Substitutions in a nanobody designed against ClpS

The target was the Clp protease adapter protein ClpS from Campylobacterota, or possibly one domain of it: MSNEIEIELNEDLEVEEPKKYNVFLLNDDYSTMDFVIDVLVKVFRKTNSEAETIMLNIHNNGKGLCGVYSFEIASTKVAQVKTMSREKGFPLKAVMEEE

The starting binder was a nanobody of 124 residues: QVQLVESGGGLVQAGGSLRLSCAASRRTTRFFAMAWFRQAPGKEREFVAKILSLGGETTYGDSVKGRFTISRDNAEYLVYLQMDSLKPEDTAVYYCAATTGLGNLDSEEGYQYWGQGTQVTVSS

Folding the sequences together gives this model.
Amino acid sequence: MSNEIEIELNEDLEVEEPKKYNVFLLNDDYSTMDFVIDVLVKVFRKTNSEAETIMLNIHNNGKGLCGVYSFEIASTKVAQVKTMSREKGFPLKAVMEEE
Amino acid sequence: QVQLVESGGGLVQAGGSLRLSCAASRRTTRFFAMAWFRQAPGKEREFVAKILSLGGETTYGDSVKGRFTISRDNAEYLVYLQMDSLKPEDTAVYYCAATTGLGNLDSEEGYQYWGQGTQVTVSS
Repeated sequence: MSNEIEIELNEDLEVEEPKKYNVFLLNDDYSTMDFVIDVLVKVFRKTNSEAETIMLNIHNNGKGLCGVYSFEIASTKVAQVKTMSREKGFPLKAVMEEE
Repeated sequence: QVQLVESGGGLVQAGGSLRLSCAASRRTTRFFAMAWFRQAPGKEREFVAKILSLGGETTYGDSVKGRFTISRDNAEYLVYLQMDSLKPEDTAVYYCAATTGLGNLDSEEGYQYWGQGTQVTVSS
């Protein structure tokens, strides 16, 4: 009786909302202010004001939160940052981690 | 091409004050940070102070903290170093530096643009 109830509750819990992922930009020694702002605007759809705030967080804390997304969207954002960075010759990296 | 020009160096007695200025030759380049470094004879170049363009956050080397103040005039593209309570060990060539990058800002490797330097001599 209690095992059947727990199985049903576990199945209901397994149907809960998909996990969300934080996407951060990491500080590095070579990426420029203008490039980091361009990434934040184009990839993460930030306003210039939001991008400046995130950029200060990157500088001050070593990383800045850019957004929270589903796994697929977060993975796409990380890949887009990698592509832009390679195209412009900067070492800027994005990472994702479970919320 | 951006060039940085320092001024305000000179000879001063211990306990005195000097104010250094740094002007950028072009106003179209947006720097993330500007800084002062110094080099005494026979020593490595040493971080003195930096100021960020966003928010105006300042950082100082331990040897000058409490005696030196870095500040910025955004309308003039000028950075200043107010040096108070000067000591003979502050004698050095002082360099203005600037960068468009975000990292490594307490080290000379973080800066792409450099002035030619101005001599500060503190007599005992």

The site on ClpS comprised a loop from N27 to T32, helical residues including M33 and D34, and a helical stretch from E52 to N60. The nanobody initially reached it with R30 and F32 from CDR1, L52, L54 and E57 from CDR2, and T100, L102, G103 and L105 from CDR3. Numbering runs sequentially along each chain, without an antibody scheme. Every structure and binding effect described here came from computation, and none was measured. Each variant carried one substitution in the current lead, the best design up to that point.

We begin with F32M in CDR1, where the phenylalanine rested against the target's M33, M55, L56 and H59. Following this substitution, the complex was predicted to be less stable, and the starting design remained the lead. No reliable binding pose emerged. A flexible methionine may have filled this largely hydrophobic patch less well than the ring did.

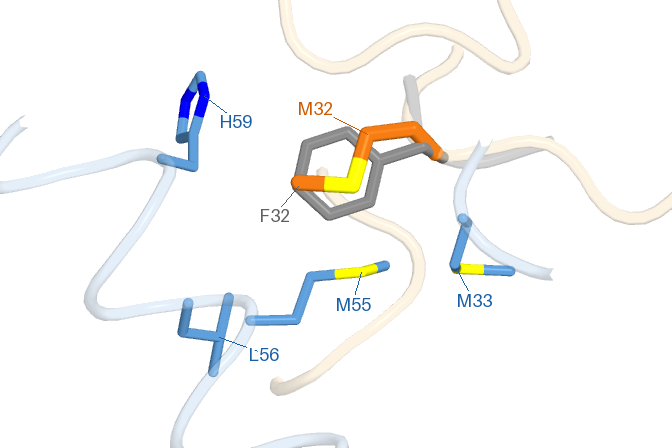
F32M beside target M33, M55, L56 and H59, with the old side chain gray, the new one orange and target residues blue, as in all the close-ups. Throughout, dashed lines are the polar contacts of just the one model drawn; a bond that most other predictions lack is treated as absent in the text.

F32Y added a hydroxyl to that same ring. Predicted recognition of the target was poorer than in the current lead, and phenylalanine stayed. Again the pose was uncertain, so we can only suppose that the hydroxyl lacked room or a partner.

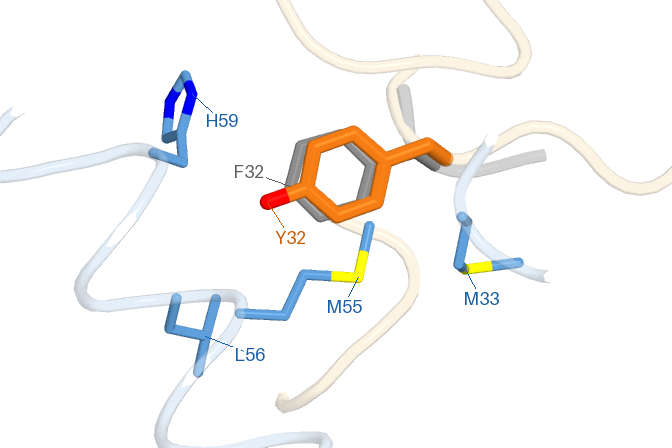
F32Y with target M33, M55, L56 and H59.

G103H altered a CDR3 glycine whose backbone hydrogen-bonded to that of the target's D28. The computed effect on binding was negative, and the variant was set aside. It gave no dependable pose. Glycine permits close approaches and backbone angles that histidine may have been unable to match.

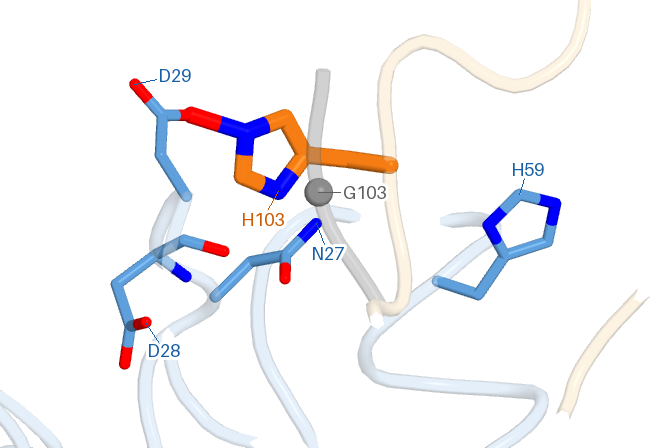
G103H with target N27, D28, D29 and H59.

Next door, L102G removed a side chain that lay against the target's M33, M55 and I58, at a position whose backbone hydrogen-bonded to H59. This variant was expected to associate about as readily as the current lead, which was retained. The glycine only grazed the target's N27, D28, D29 and H59, and binder E57 lost its hydrogen bond to target N60. The contacts do not explain why those losses cost so little.

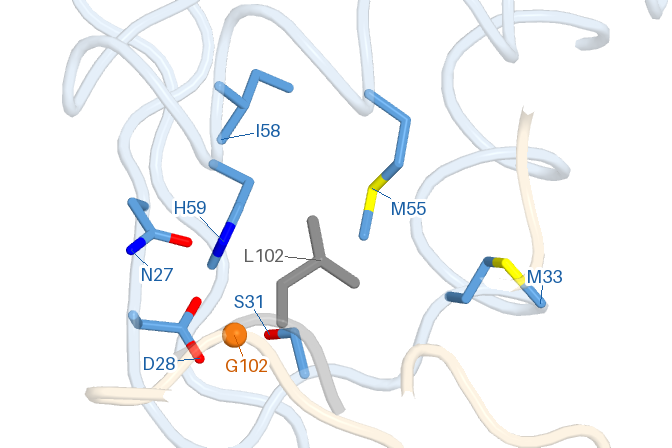
L102G with target N27, D28, S31, M33, M55, I58 and H59.

L102I replaced the same leucine with its isomer. The complex was predicted to form more readily, and this became the current lead. Isoleucine kept the contacts with the target's M33, M55 and H59 and added a backbone-to-backbone hydrogen bond with S31, while binder K50 gained a hydrogen bond to target H59. Since glycine had been tolerated, the benefit perhaps came less from hydrophobic bulk than from a beta-branched residue positioning the backbone.

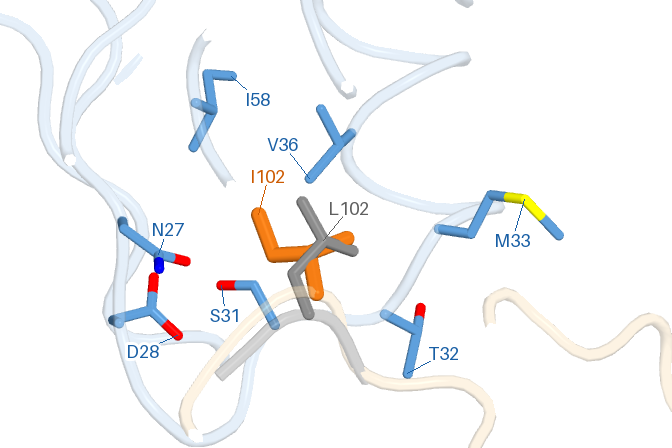
L102I with target N27, D28, S31, T32, M33, V36 and I58.

F31L changed a CDR1 residue that only brushed the target's M33. The modelled complex was more stable, and the substitution was carried forward. Leucine made equally little contact, but the backbone hydrogen bond between binder G103 and target D28, absent in the preceding lead, returned. The effect was probably indirect, through the way the binder's loops settled.

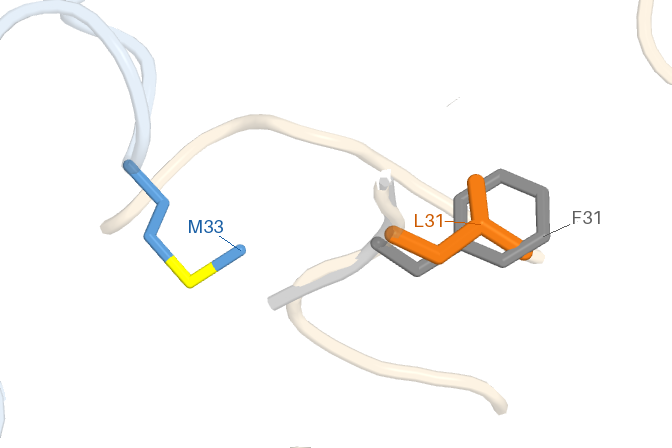
F31L with target M33.

R30S shortened a CDR1 arginine that lay against the target's M33 and, by this stage, formed a salt bridge with E52 instead of its original partner, D34. Predicted recognition improved, making this the current lead. Serine sat only lightly against the target's M33 and D34. A long, flexible arginine may have cost more to hold in place than its salt bridge repaid.

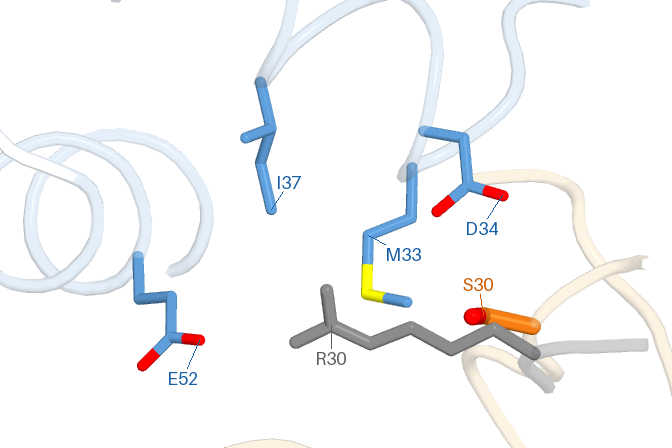
R30S with target M33, D34, I37 and E52.

In CDR2, E57G removed the glutamate that hydrogen-bonded to the target's N60. The computed outcome was strongly negative for binding, and glutamate was kept. Glycine made no lasting contact with the target. The missing bond is one likely cause, although it had also vanished in L102G without evident harm, so a looser CDR2 may have contributed.

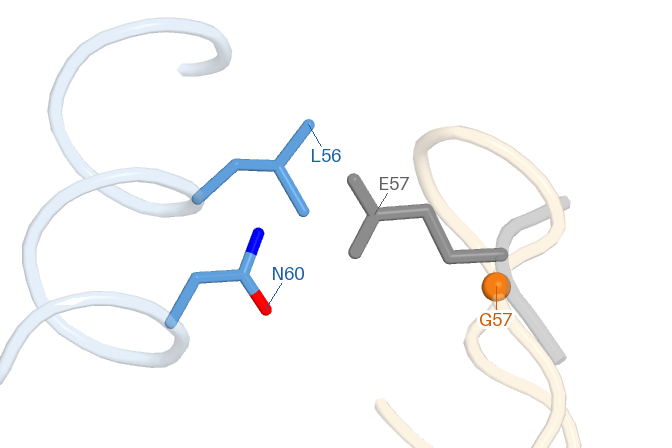
E57G with target L56 and N60.

T29I changed a CDR1 threonine that had no persistent contact with the target. The variant was expected to associate far less readily than the current lead and was dropped. Isoleucine made no such contact either, but binder F32 lost its packing against target L56. Threonine may have helped to shape the loop that presented this ring.

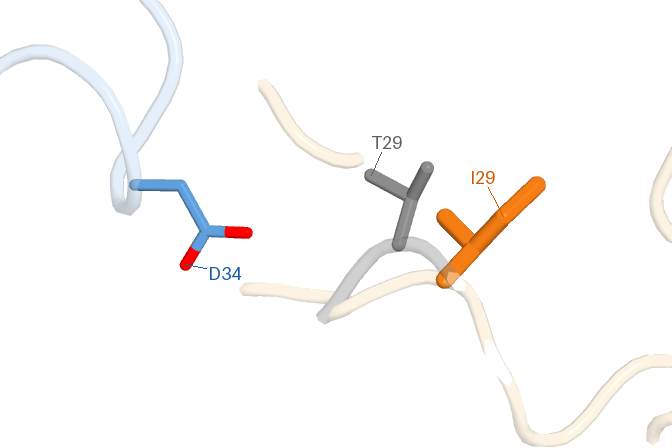
T29I with target D34.

L31N put a polar amide in place of the leucine that skimmed the target's M33. The complex was predicted to form much less readily, so leucine remained. Asparagine touched M33 just as lightly, leaving no explanation in the contacts. Taken with F31L, this suggests that CDR1 needed a hydrophobic residue here for its own structure, with leucine fitting better than phenylalanine.

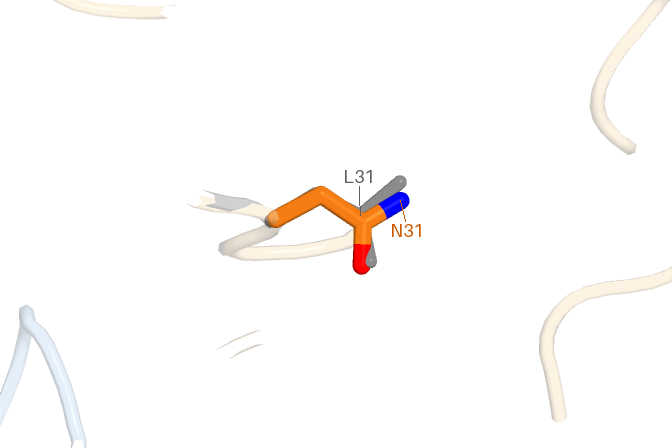
L31N, with no target residue near enough to be drawn.

G101R introduced a long side chain at a CDR3 glycine that had only glancing contact with the target's S31 and T32. The modelled complex was far more stable, and this became the current lead. Arginine lay against the target's Y30. Binder I102 shifted its packing, gaining target I58 and leaving N27, S31 and T32. Arginine's chain and flat, charged tip both suit an aromatic ring, so it plausibly engaged a surface that glycine had left unused.

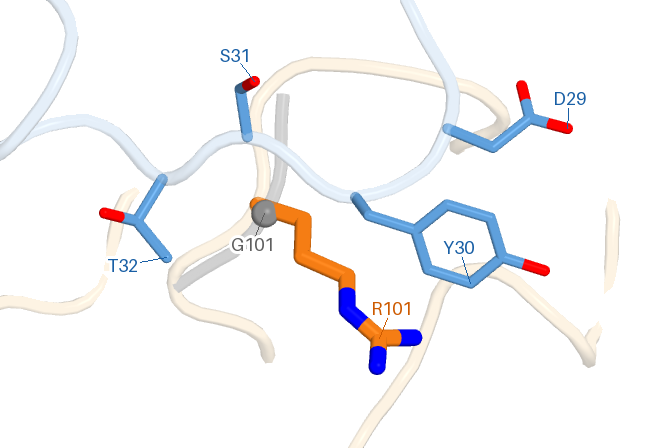
G101R with target D29, Y30, S31 and T32.

S53M enlarged a CDR2 serine that just reached the target's M33. Predicted recognition was about equal to that of the current lead, and serine stayed. Methionine found no consistent target contact, and binder L54 lost its packing on target M55. The extra bulk apparently had nothing to engage.

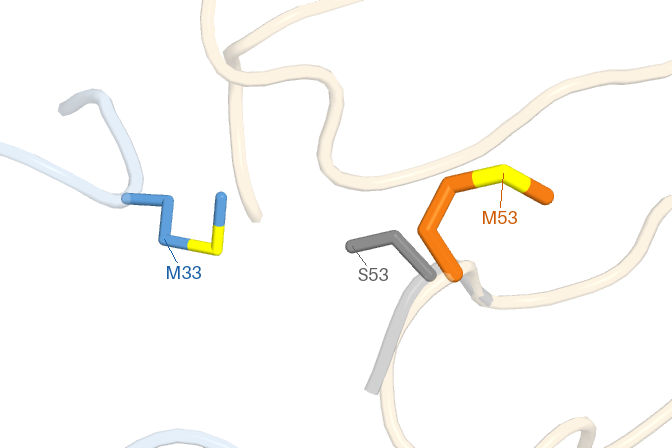
S53M with target M33.

F32R returned to the phenylalanine lying against the target's M33, M55, L56 and H59. The computed outcome was roughly flat for binding, and the lead was unchanged. Arginine packed against the target's M33 and M55 and hydrogen-bonded to the M55 backbone. Elsewhere, binder G55 gained a backbone hydrogen bond to target E52, binder E57 replaced L54 against target L56, and binder I102 left the two methionines for target D28. The new polar interactions may have offset the lost packing.

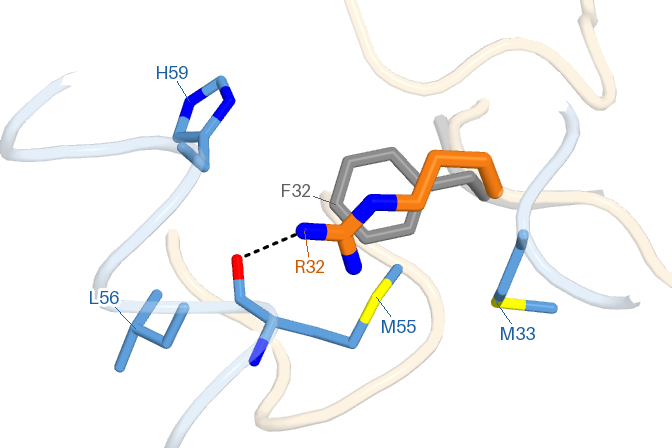
F32R with target M33, M55, L56 and H59.

L54I altered the CDR2 leucine that covered the target's M33, E52, M55 and L56. This variant was expected to associate about as readily as the current lead and was not adopted. Isoleucine kept those contacts except for M55, suggesting that a similar hydrophobic side chain could do much the same job.

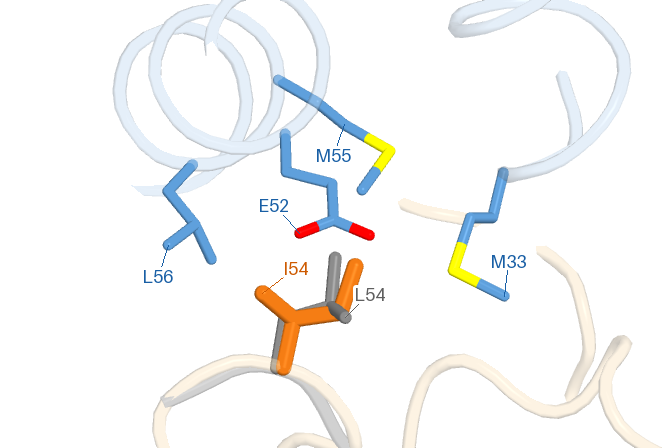
L54I with target M33, E52, M55 and L56.

F32L exchanged the ring on the target's M33, M55, L56 and H59 for a smaller aliphatic group. The complex was predicted to form far less readily, and phenylalanine was retained. Leucine reached the target's methionines but neither L56 nor H59. Binder I102 also moved from target M33, M55 and I58 toward N27, D28 and S31. Arginine had given up similar packing, but leucine had no side-chain hydrogen bond to offer in return, which may account for the difference.

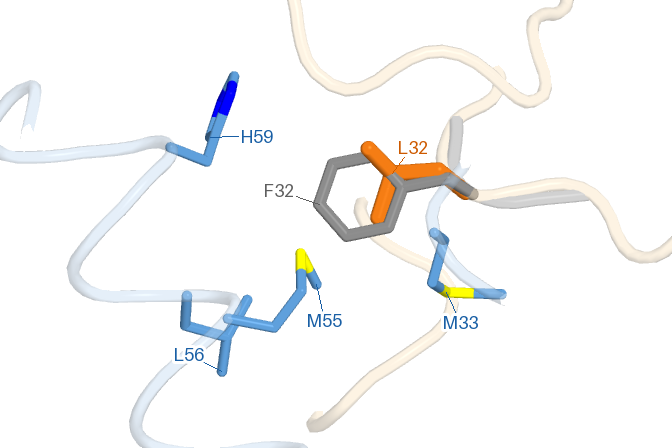
F32L with target M33, M55, L56 and H59.

S30N replaced the serine that, in the current lead, now hydrogen-bonded to the target's D34. The modelled complex was about equally stable, so serine stayed. Asparagine preserved the bond and added some packing against D34. Either short, polar side chain seemed sufficient beside this aspartate.

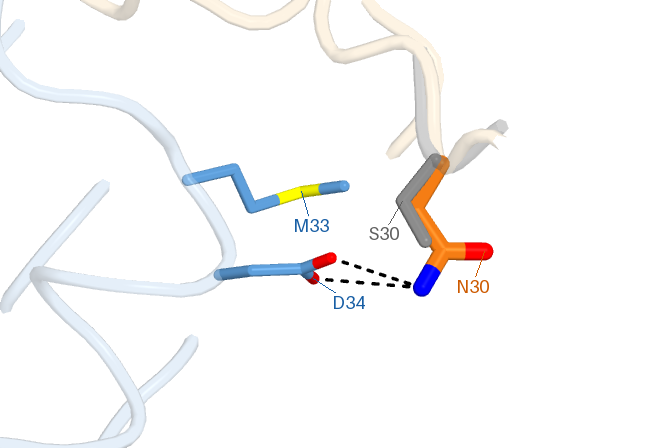
S30N with target M33 and D34.

G103R changed the CDR3 glycine, by now only in light contact with the target's N27, D28 and D29. Predicted recognition was much poorer, and the variant was discarded. Yet arginine packed along that stretch, hydrogen-bonded to the N27 backbone and formed a salt bridge with D29. Binder N104 traded packing on target D29 for a hydrogen bond, while binder I102 left target I58 and gained N27. As with histidine, losing glycine may have distorted CDR3, here at a cost the new contacts could not cover.

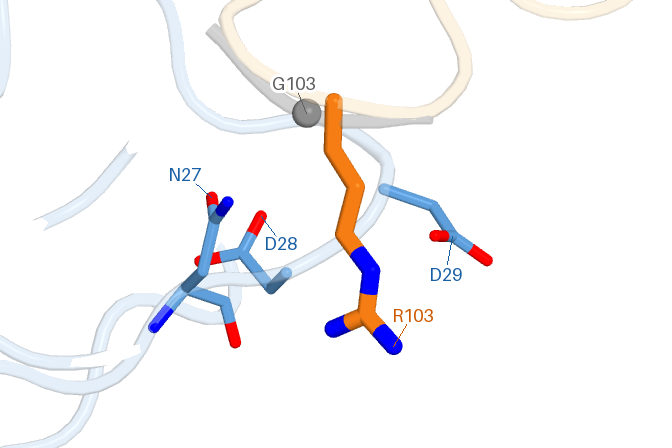
G103R with target N27, D28 and D29.

S53A removed the hydroxyl from the CDR2 serine at the fringe of the target's M33. The computed effect on binding was essentially flat, and the lead stood. Alanine made no sustained target contact. Like methionine, it suggested that this side chain contributed little.

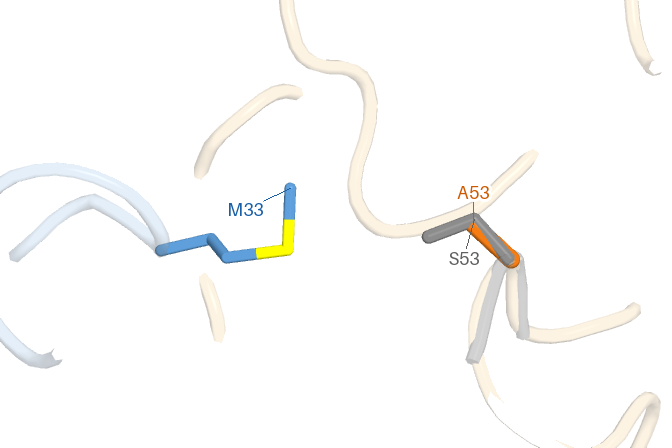
S53A with target M33.

The best design overall carried R30S, F31L, G101R and L102I, and was predicted, with a confidently modelled interface, to bind far better than the starting nanobody: QVQLVESGGGLVQAGGSLRLSCAASRRTTSLFAMAWFRQAPGKEREFVAKILSLGGETTYGDSVKGRFTISRDNAEYLVYLQMDSLKPEDTAVYYCAATTRIGNLDSEEGYQYWGQGTQVTVSS

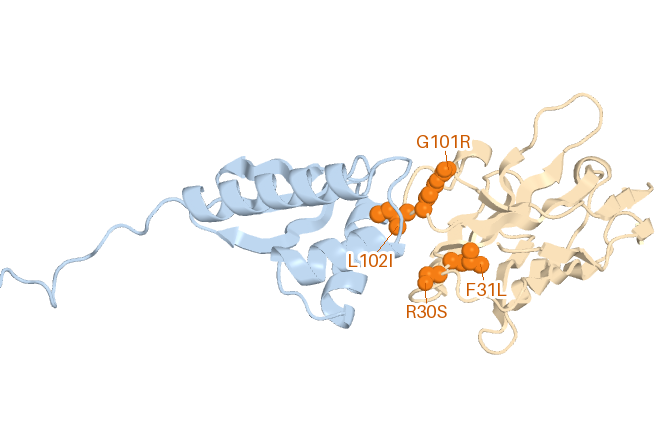
The whole final complex, with the target pale blue, the binder pale orange and side chains that differ from the start shown as orange spheres.

So what did this target want from a binder? The predictions favored hydrophobic coverage of the surface around the target's M33, M55, L56, I58 and H59, supplied by binder F32, L54, I102 and L105. Phenylalanine suited position 32, matched only by arginine among the replacements tried. Leucine or isoleucine served at 54, and isoleucine was preferred at 102. Binder T100 and I102 also made backbone hydrogen bonds, the former to target M33 and the latter to target S31 and H59.

Around that center, the predictions favored arginine at 101 against the target's Y30, a short polar residue at 30 for the target's D34, and glutamate at 57 for the target's N60. Position 53 was permissive, but other residues with little target contact mattered, notably threonine at 29, leucine at 31 and glycine at 103. The substitutions to avoid, on these predictions, were methionine, tyrosine or leucine at 32, isoleucine at 29, asparagine at 31, glycine at 57, and bulky residues at 103, even one that offered a salt bridge.